Designing an antibody Fv against a phosphoenolpyruvate-utilizing N-terminal domain protein

The target is a phosphoenolpyruvate-utilizing N-terminal domain-containing protein from Gammaproteobacteria.

Target sequence: SAASNVFKRQVQAKSTLTVEEEQDRLRQAIDFTLLDLMTLTAKAEASGLDDMAAIFSGHHTLLDDPELLAAASELLQHEHCTAEYAWQQVLKEPSQQYQ

Starting Fv, numbered sequentially along each chain: VH: QVQLQQSDAELVKPGASVKISCKASGYTFTNDIMHWAKQKPEQGLEWIGYIFLYNGRTKYNEKFKGKATLTADKSSSTAYMQLNSLTSEDSAVYFCKRIRFKHWGQGTTLTVSS VL: DIQMTQSPASLSVSVGETVTITCRASENIRNFLAWYQQKQGKSPQLLVYAASNLFDGVPSRFSGSGSGTQYSLKINSLQSEDFGSYYCQHARPSGSTFGGGTRLEIK

A model of the two together, with the target as the first chain:
């Protein structure tokens, strides 16, 4: 399972959970995804699929960005929205895309 | 076959600067990230920072901000680390590493001697 | 930030013995932990990633275990090629911390 589990749910702007609970959900989903990407990177490296390993490692590094997490956490605090909504919003910002 | 070839050992005086290179071959350079690490003689490893090779974005261990500057040249598939204001504490082996776990450069030994 | 305390700092052991190296993190690192072997004059080589996953090609006599703040690398039936230095690492791209290392020497 990947980050897609957090992001495949129908996005809801309002949450019935506490802000702290939504922040925990976000942290856990990101951690799970980072461990998956680490595994995919290791498997690709072992198989000699170096371009694929670079792609997974790149996504791993981009996802492990404390500025993205901080922005999503602030949005959760201000909007009392779901983790999915907050994460989706911060990923839409132009400054979040690398060139 | 993936290779990371680092520049030769350097012997320099305190106060000088040095630029260590890490040339990559055997893979596609796009969307890759180059990490750098320091290992002092008979001591552990320290992470310095990384550079996203396509666009030059960097992240540094706070300890090395101002000491190290990471750059890259896409056309030559080469990453660089410049170390400034050298002291004996900077004497170490420095490694580049393209993929988190497997591909390390051979290391570049820096000796700062008065 | 996160400190990694690795023990022992050195071991003197014989071929055929079983060795355990431990690494304690200052806070829960949620299995973001790798183990490396480093031969003198060489770059580190990955043994274990994500706390317990053996990297392909590494002999099965190596195993990693642990969770939370406590992690271990075990080497069963030590071989002559296993002597060298071992490092744990809290491995994240935004910052990482290595343990102080364990030198494994022939008794």
């Amino acid at each position: 399972s990947a980050a897609s589990n957090v992001f495949k749910r129908q996005v809801q702007a309002k949450s019935t959970l506490t802000v702290e609970e939504e922040q925990d959900r976000l942290r856990q989903a990101i951690d799970f995804t980072l461990l998956d990407l680490m595994t995919l990177t290791a498997k690709a490296e072992a198989s000699g699929l170096d371009d694929m390993a670079a792609i997974f490692s790149g996504h791993h590094t981009l996802l492990d960005d404390p500025e993205l997490l901080a922005a999503a956490s602030e949005l959760l605090q201000h909007e009392h929205c779901t983790a999915e909504y907050a994460w989706q919003q911060v990923l839409k910002e132009p400054s979040q895309q690398y060139q | 076959q993936v290779q990371l070839q680092q520049s030769d050992a350097e012997l320099v005086k305190p106060g000088a600067s040095v630029k260590i290179s890490c040339k990559a071959s055997g893979y596609t350079f796009t969307n890759d990230i180059m990490h750098w690490a320091k290992q002092k003689p008979e001591q552990g490893l320290e992470w310095i920072g990384y550079i996203f090779l396509y666009n030059g974005r960097t992240k540094y261990n706070e300890k090395f901000k101002g000491k190290a500057t990471l750059t890259a040249d896409k056309s030559s598939s080469t990453a660089y680390m410049q170390l400034n204001s050298l002291t004996s504490e900077d004497s170490a082996v420095y490694f580049c590493k393209r993929i988190r776990f497997k591909h390390w450069g051979q290391g570049t030994t820096l000796t700062v001697s008065s | 930030d996160i400190q990694m305390t690795q023990s022992p700092a050195s071991l003197s052991v014989s071929v055929g013995e079983t060795v355990t190296i431990t690494c304690r993190a200052s806070e829960n690192i949620r299995n973001f932990l790798a183990w490396y072997q480093q031969k003198q004059g060489k770059s580190p080589q990955l043994l274990v990633y994500a706390a317990s996953n053996l990297f392909d090609g590494v002999p099965s006599r190596f195993s990693g275990s642990g969770s939370g703040t406590q992690y271990s690398l075990k080497i069963n039936s030590l071989q002559s090629e296993d002597f060298g230095s071992y490092y744990c690492q809290h491995a994240r791209p935004s910052g990482s911390t290595f343990g102080g290392g364990t030198r494994l020497e022939i008794k």

All structures and binding effects here are computed predictions, not laboratory measurements.

The first trial is H:Lys59Arg, in CDR-H2 (H: and L: mark the binder's heavy and light chains, and unprefixed residues are the target's). The lysine has no consistent contact with the target. The prediction is no change in binding. Arginine reaches Pro66, but this peripheral touch seems to add little, so the starting design remains the reference, the best design so far.

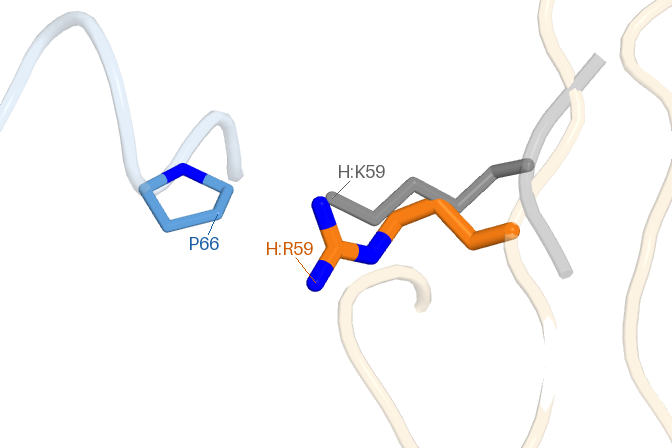
H:Lys59Arg beside target Pro66, with the old side chain in gray, the new one in orange and target residues in blue. Dashes in these pictures mark polar contacts in a single prediction; the text follows the consensus of the predictions, so the two can differ.

The next trial is H:Arg100Leu in CDR-H3, where the arginine only grazes Ser57. Predicted affinity improves greatly, and this becomes the reference. Leucine rests against Met38 and His60. Arginine is costly to strip of water unless it finds a polar partner, so the likely explanation is that a nonpolar side chain suits this helical surface much better than an unpaired charge.

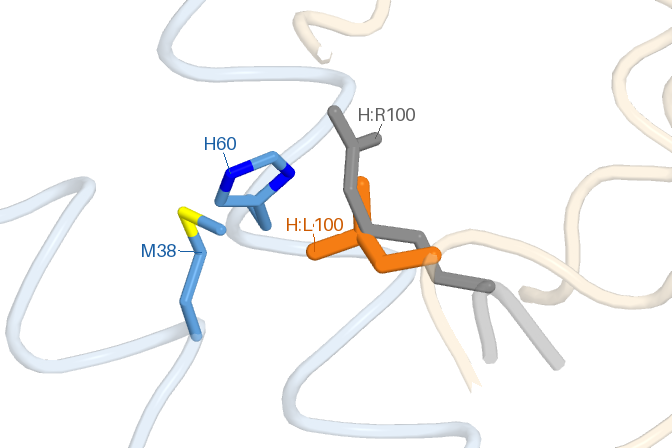
H:Arg100Leu with target Met38 and His60.

H:Gly56Asp changes a CDR-H2 glycine that makes no lasting contact. It is probably a neutral change, according to the model, and is not kept. The aspartate finds no partner either, which would explain the result. Nearby, H:Phe52 settles against Gly58 without evident benefit.

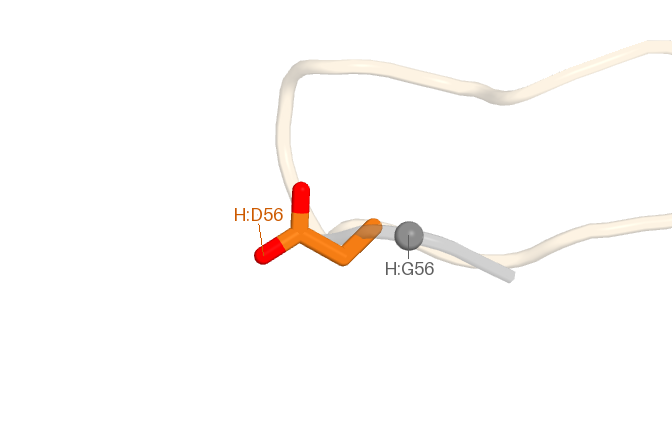
H:Gly56Asp, with no target residue near enough to be drawn.

Let's talk about L:Phe32Gly/L:Phe55Glu. In CDR-L1, L:Phe32 lies across Asp31, Leu34, Leu35 and Met38, while L:Phe55 in CDR-L2 touches Ala42. The pair is predicted to hurt binding badly and is dropped. The model cannot place this variant with confidence, so there are no new contacts to interpret. Removing the ring from a largely hydrophobic patch and putting a charge beside an alanine could each be costly, and the trial cannot separate them.

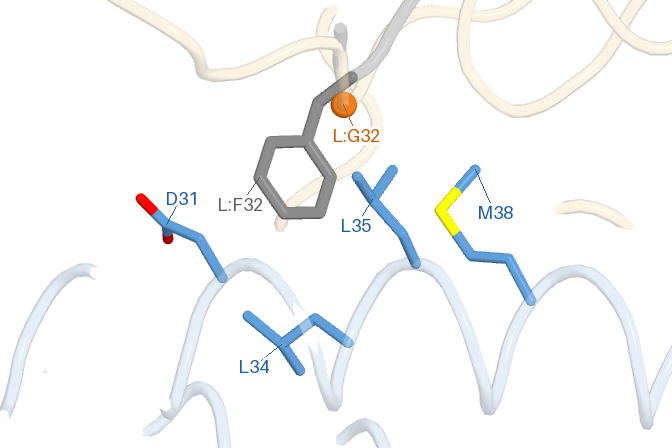
L:Phe32Gly with target Asp31, Leu34, Leu35 and Met38.

In H:Lys102Trp/L:Ala50Met, the CDR-H3 lysine leans on Glu45, and the CDR-L2 alanine just brushes Leu35 and Met38. The variant looks like a worse binder than the reference in the prediction, so it is set aside. Tryptophan covers Glu45, Ala46 and Gly48 and makes a backbone hydrogen bond to Glu45, while methionine reaches Ala42. But the whole pose shifts: H:Ile33 trades Thr61 for Ser57, and H:Phe101 leaves Met38. The added bulk may displace a fit that was already working, though either change could be responsible.

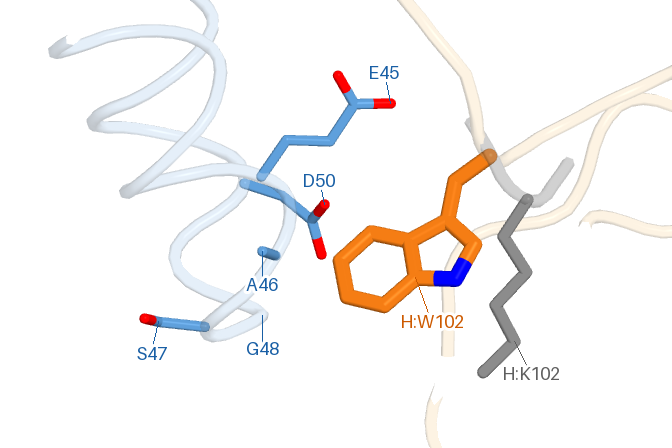
H:Lys102Trp with target Glu45, Ala46, Ser47, Gly48 and Asp50, the old binder overlaid on the new pose.

H:Phe52Tyr adds a hydroxyl to a CDR-H2 ring that skims Gly58 and Leu62. No change in binding is expected, and the phenylalanine stays. Tyrosine sits more closely against the same residues, but its hydroxyl gains no hydrogen bond, and either ring seems adequate.

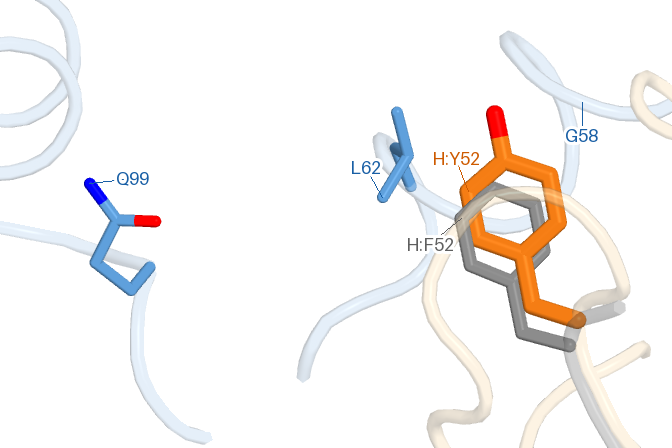
H:Phe52Tyr with target Gly58, Leu62 and Gln99.

Next comes H:Arg57Gln/H:Phe101Tyr. The CDR-H2 arginine forms a salt bridge with Asp65, and the CDR-H3 phenylalanine contacts Met38, Thr41 and Ala42. Modelled affinity holds about level, and the reference stands. Glutamine has no steady partner, tyrosine only brushes Glu45, and H:Phe52 gains a contact with Gly58. The contacts do not explain why these losses cost so little.

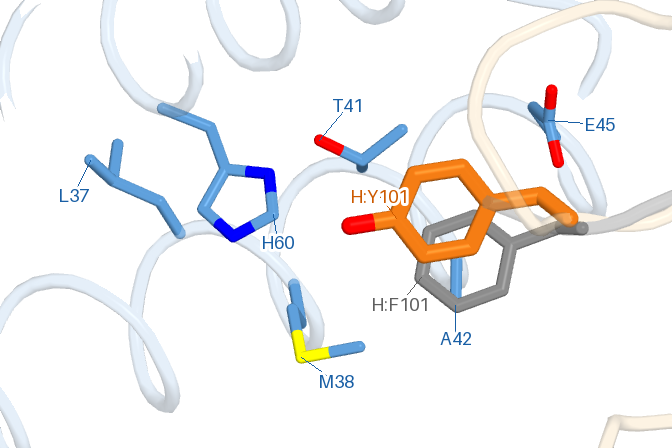
H:Phe101Tyr with target Leu37, Met38, Thr41, Ala42, Glu45 and His60.

H:Ile99Gly/H:Lys102Ala trims two CDR-H3 side chains, the isoleucine touching Ser57 and the lysine touching Glu45. The model reads this as probably a better binder, and it becomes the reference. Glycine keeps only a faint touch on Ser57, while alanine stays against Glu45 and makes a backbone hydrogen bond to it. Elsewhere H:Asn31 meets Ala54, H:Phe52 meets Gly58 and H:Leu100 meets Thr41. Less bulk may let the loop seat more closely, though neither change can be credited alone. Tryptophan made that same backbone bond in a weaker design, so the bond by itself is no guarantee.

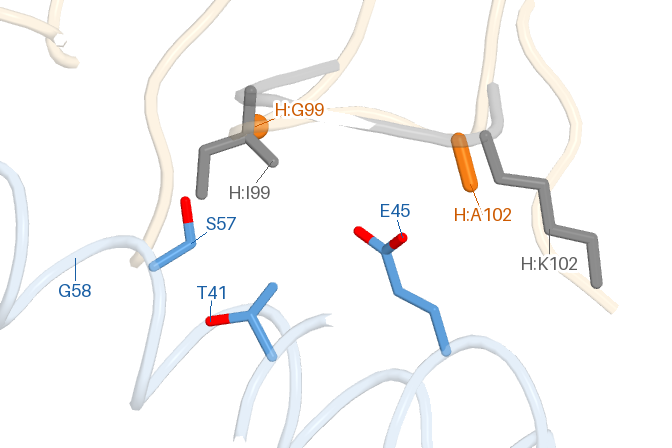
H:Ile99Gly/H:Lys102Ala with target Thr41, Glu45, Ser57 and Gly58.

Consider H:Ile33Val, which shortens a CDR-H1 residue resting on Thr61. It is not predicted to change binding and is not carried forward. Valine hardly reaches Thr61. New contacts form with Ile55, Ser57 and Leu62, while CDR-H3 loses some of its hold on Glu45 and Asp50, so gains and losses may roughly cancel.

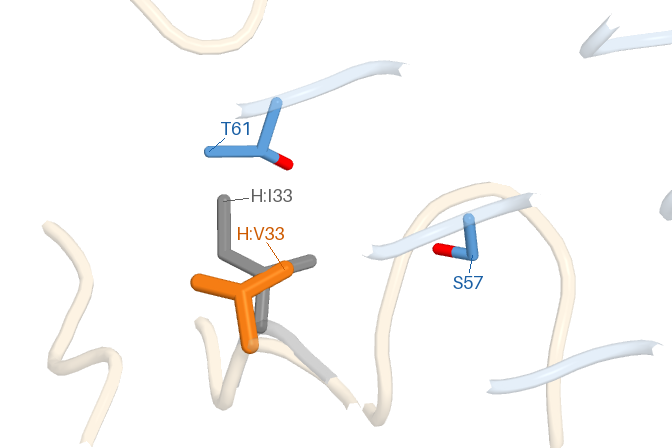
H:Ile33Val with target Ser57 and Thr61.

L:Phe32Arg/L:Tyr49Asn replaces the ring covering Asp31, Leu34, Leu35 and Met38, along with a framework tyrosine lying against Thr39 and Ala42. The modelled variant looks like a far worse binder than the reference and is discarded. No reliable placement emerges. Arginine might in principle pair with Asp31, but it is a poor match for leucine and methionine, and asparagine offers much less surface than tyrosine. Both variants lacking L:Phe32 fare very badly, which suggests that the ring matters, although each also removes another aromatic residue.

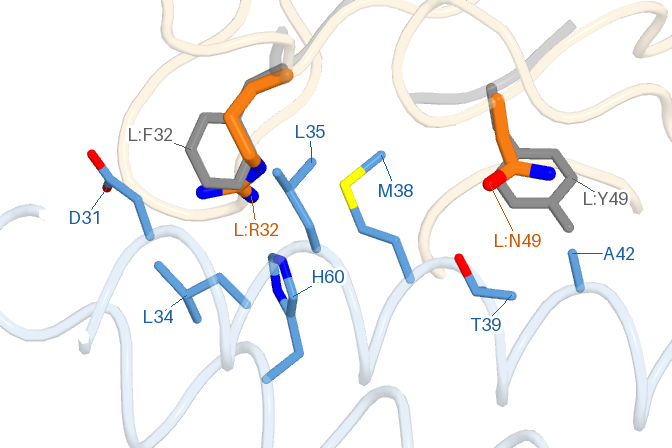
L:Phe32Arg/L:Tyr49Asn with target Asp31, Leu34, Leu35, Met38, Thr39, Ala42 and His60.

In L:Phe55Val/L:Arg92His, the phenylalanine spans Ala42, Glu45 and Ala46, and the CDR-L3 arginine forms a salt bridge with Asp64. The prediction is a much worse binder, so the reference is unchanged. Valine loses steady contact, and histidine, shorter and mostly uncharged, scarcely reaches Asp64. The backbone bond from H:Ala102 to Glu45 also goes, as does the contact between L:Pro93 and Thr61. The Fv plausibly loses its grip on both sides of the site at once, with each change's share unknown.

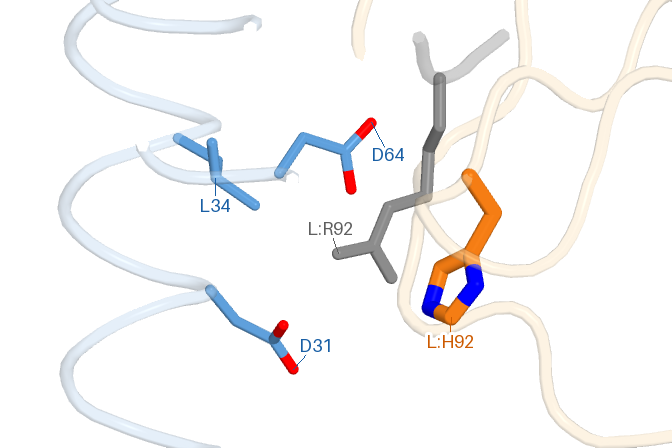
L:Arg92His with target Asp31, Leu34 and Asp64.

H:Arg98Lys/L:Arg30Lys keeps both positive charges. H:Arg98, in CDR-H3, forms a salt bridge with Glu45 and a hydrogen bond to the Asp50 backbone. L:Arg30, in CDR-L1, pairs with Asp31 while sitting against the like-charged Arg27. Predicted affinity is maintained, and the arginines stay. H:Lys98 only grazes Asp50, Ala53 and Ala54, but L:Lys30 keeps the Asp31 salt bridge without crowding Arg27, and L:Arg92 also pairs with Asp31. Better electrostatics on the light chain may offset the heavy chain's loss.

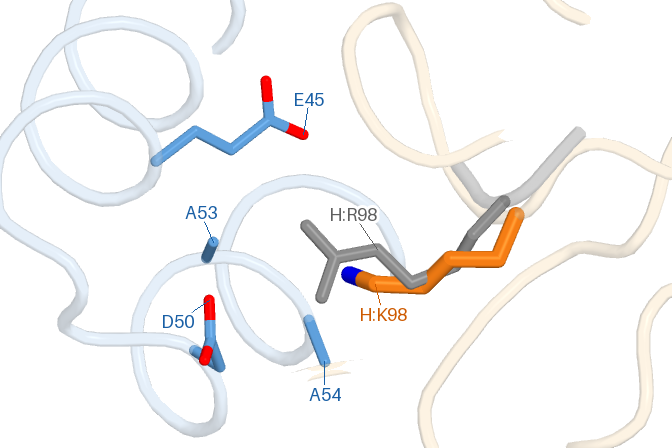
H:Arg98Lys with target Glu45, Asp50, Ala53 and Ala54.

Now take H:Phe101Ile/L:Pro93Asp. In the current reference the phenylalanine touches Met38, and the CDR-L3 proline lies against His60, Thr61 and Asp64. This is probably a better binder by the model's account, and it becomes the reference. Isoleucine fits against Thr41 and Ala42. Aspartate touches Pro66 and makes a backbone hydrogen bond to Asp64, despite bringing like charges together. L:Ser94 also bonds to the Asp64 backbone, and L:Arg92 pairs with Asp31. Proline has no backbone NH to donate, so replacing it may free the loop for hydrogen bonding, though the isoleucine could equally account for the gain.

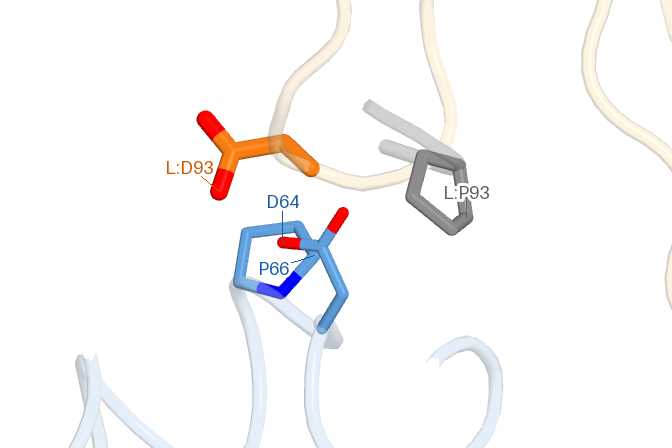
L:Pro93Asp with target Asp64 and Pro66, the old binder overlaid on the new pose.

Let's look at H:Tyr27Gln, in CDR-H1, where the tyrosine rests on Asp50. It makes no real difference to predicted binding and is not adopted. Glutamine hydrogen-bonds to Asp51, and the backbone of H:Gln1 and H:Val2 bonds to Asp50, but H:Thr28 loses its bonds to Asp51. This looks like an even exchange of polar contacts.

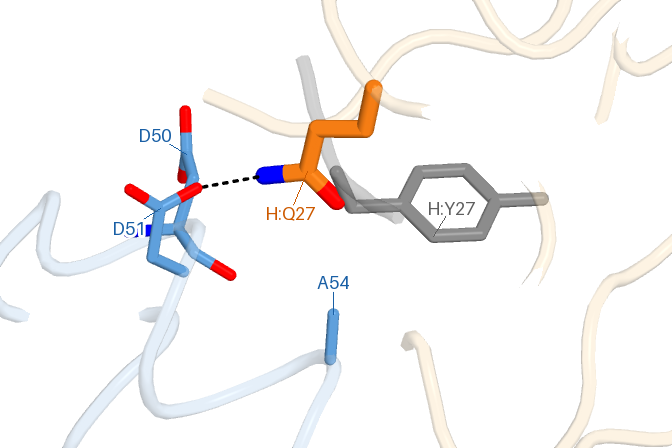
H:Tyr27Gln with target Asp50, Asp51 and Ala54, the old binder overlaid on the new pose.

H:Tyr54Gly/L:Asp93Gly removes a CDR-H2 ring touching Leu62 and the aspartate that sits by Asp64 and Pro66. The computed variant looks like a better binder than the reference and replaces it. H:Gly54 has no stable contact, while L:Gly93 keeps the backbone bond to Asp64 without the charge repulsion. H:Arg57 gains contacts with the Asp64 backbone and Asp65, and H:Ile101 reaches Met38, although L:Ser94 loses its backbone-mediated bonds to Asp64. Relief of the repulsion is an appealing explanation, but removing the tyrosine may contribute too.

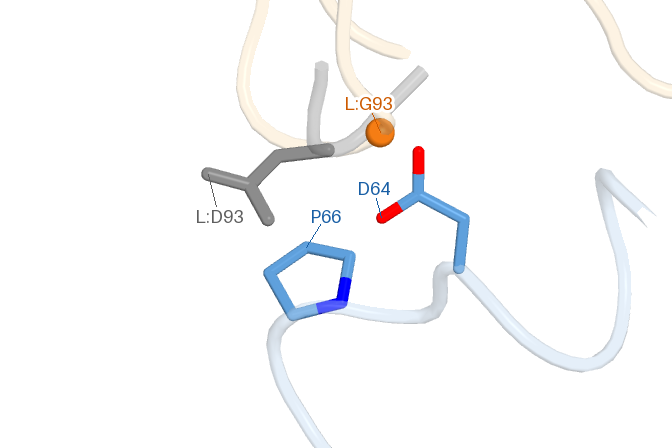
L:Asp93Gly with target Asp64 and Pro66.

L:Arg30Phe replaces the arginine that pairs with Asp31 and lies close to Arg27. The prediction is a worse binder, and the arginine stays. Phenylalanine rests against Arg27 but cannot form the salt bridge. H:Arg57 also loses its bond to the Asp64 backbone, and H:Leu100 leaves Ser57. Since lysine kept the bridge in a variant that held level, a positive charge here seems worth more than the repulsion it costs.

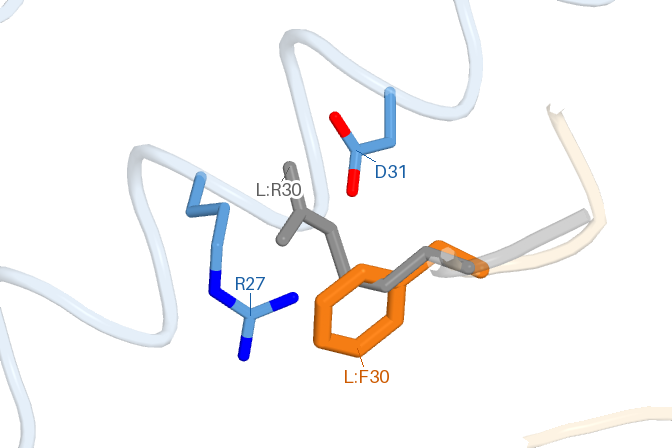
L:Arg30Phe with target Arg27 and Asp31.

The best design overall is the one from the H:Tyr54Gly/L:Asp93Gly trial. Relative to the start it carries H:Tyr54Gly/H:Ile99Gly/H:Arg100Leu/H:Phe101Ile/H:Lys102Ala/L:Pro93Gly. It is predicted to bind far better, with a confidently modelled interface.

Final sequence: VH: QVQLQQSDAELVKPGASVKISCKASGYTFTNDIMHWAKQKPEQGLEWIGYIFLGNGRTKYNEKFKGKATLTADKSSSTAYMQLNSLTSEDSAVYFCKRGLIAHWGQGTTLTVSS VL: DIQMTQSPASLSVSVGETVTITCRASENIRNFLAWYQQKQGKSPQLLVYAASNLFDGVPSRFSGSGSGTQYSLKINSLQSEDFGSYYCQHARGSGSTFGGGTRLEIK

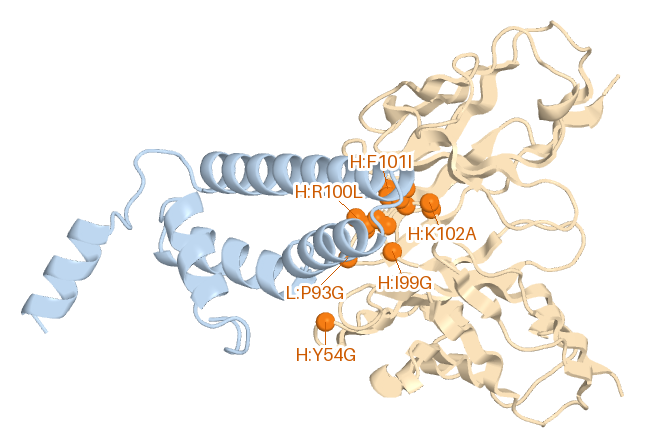
The whole final complex, with the target in pale blue, the binder in pale orange and side chains that differ from the start as orange spheres.

The predictions favor nonpolar cover for the target's helices. That means aliphatic side chains at H:100, near Ser57 and His60, and H:101, against Met38, Thr41 and Ala42, with leucine at H:100 the clearest single gain. It also means keeping the aromatics L:Phe32, L:Tyr49 and L:Phe55 along the stretch from Leu34 to Ala42, although these were only changed in pairs.

Around that core, the predictions favor positive charge facing acidic residues, especially at L:30 for Asp31 and probably at L:92 for Asp31 and Asp64. The arginines at H:57 and H:98 also form salt bridges but appear more replaceable. Small residues suit H:99, H:102 and L:93, with the last two bonding through their backbones to Glu45 and Asp64. On this evidence, avoid an unpaired charge at H:100, small or polar replacements for the light-chain rings, and adding bulk at H:102 and L:50 together. An acidic side chain beside Asp64 is tolerated, but the best predicted design does without it.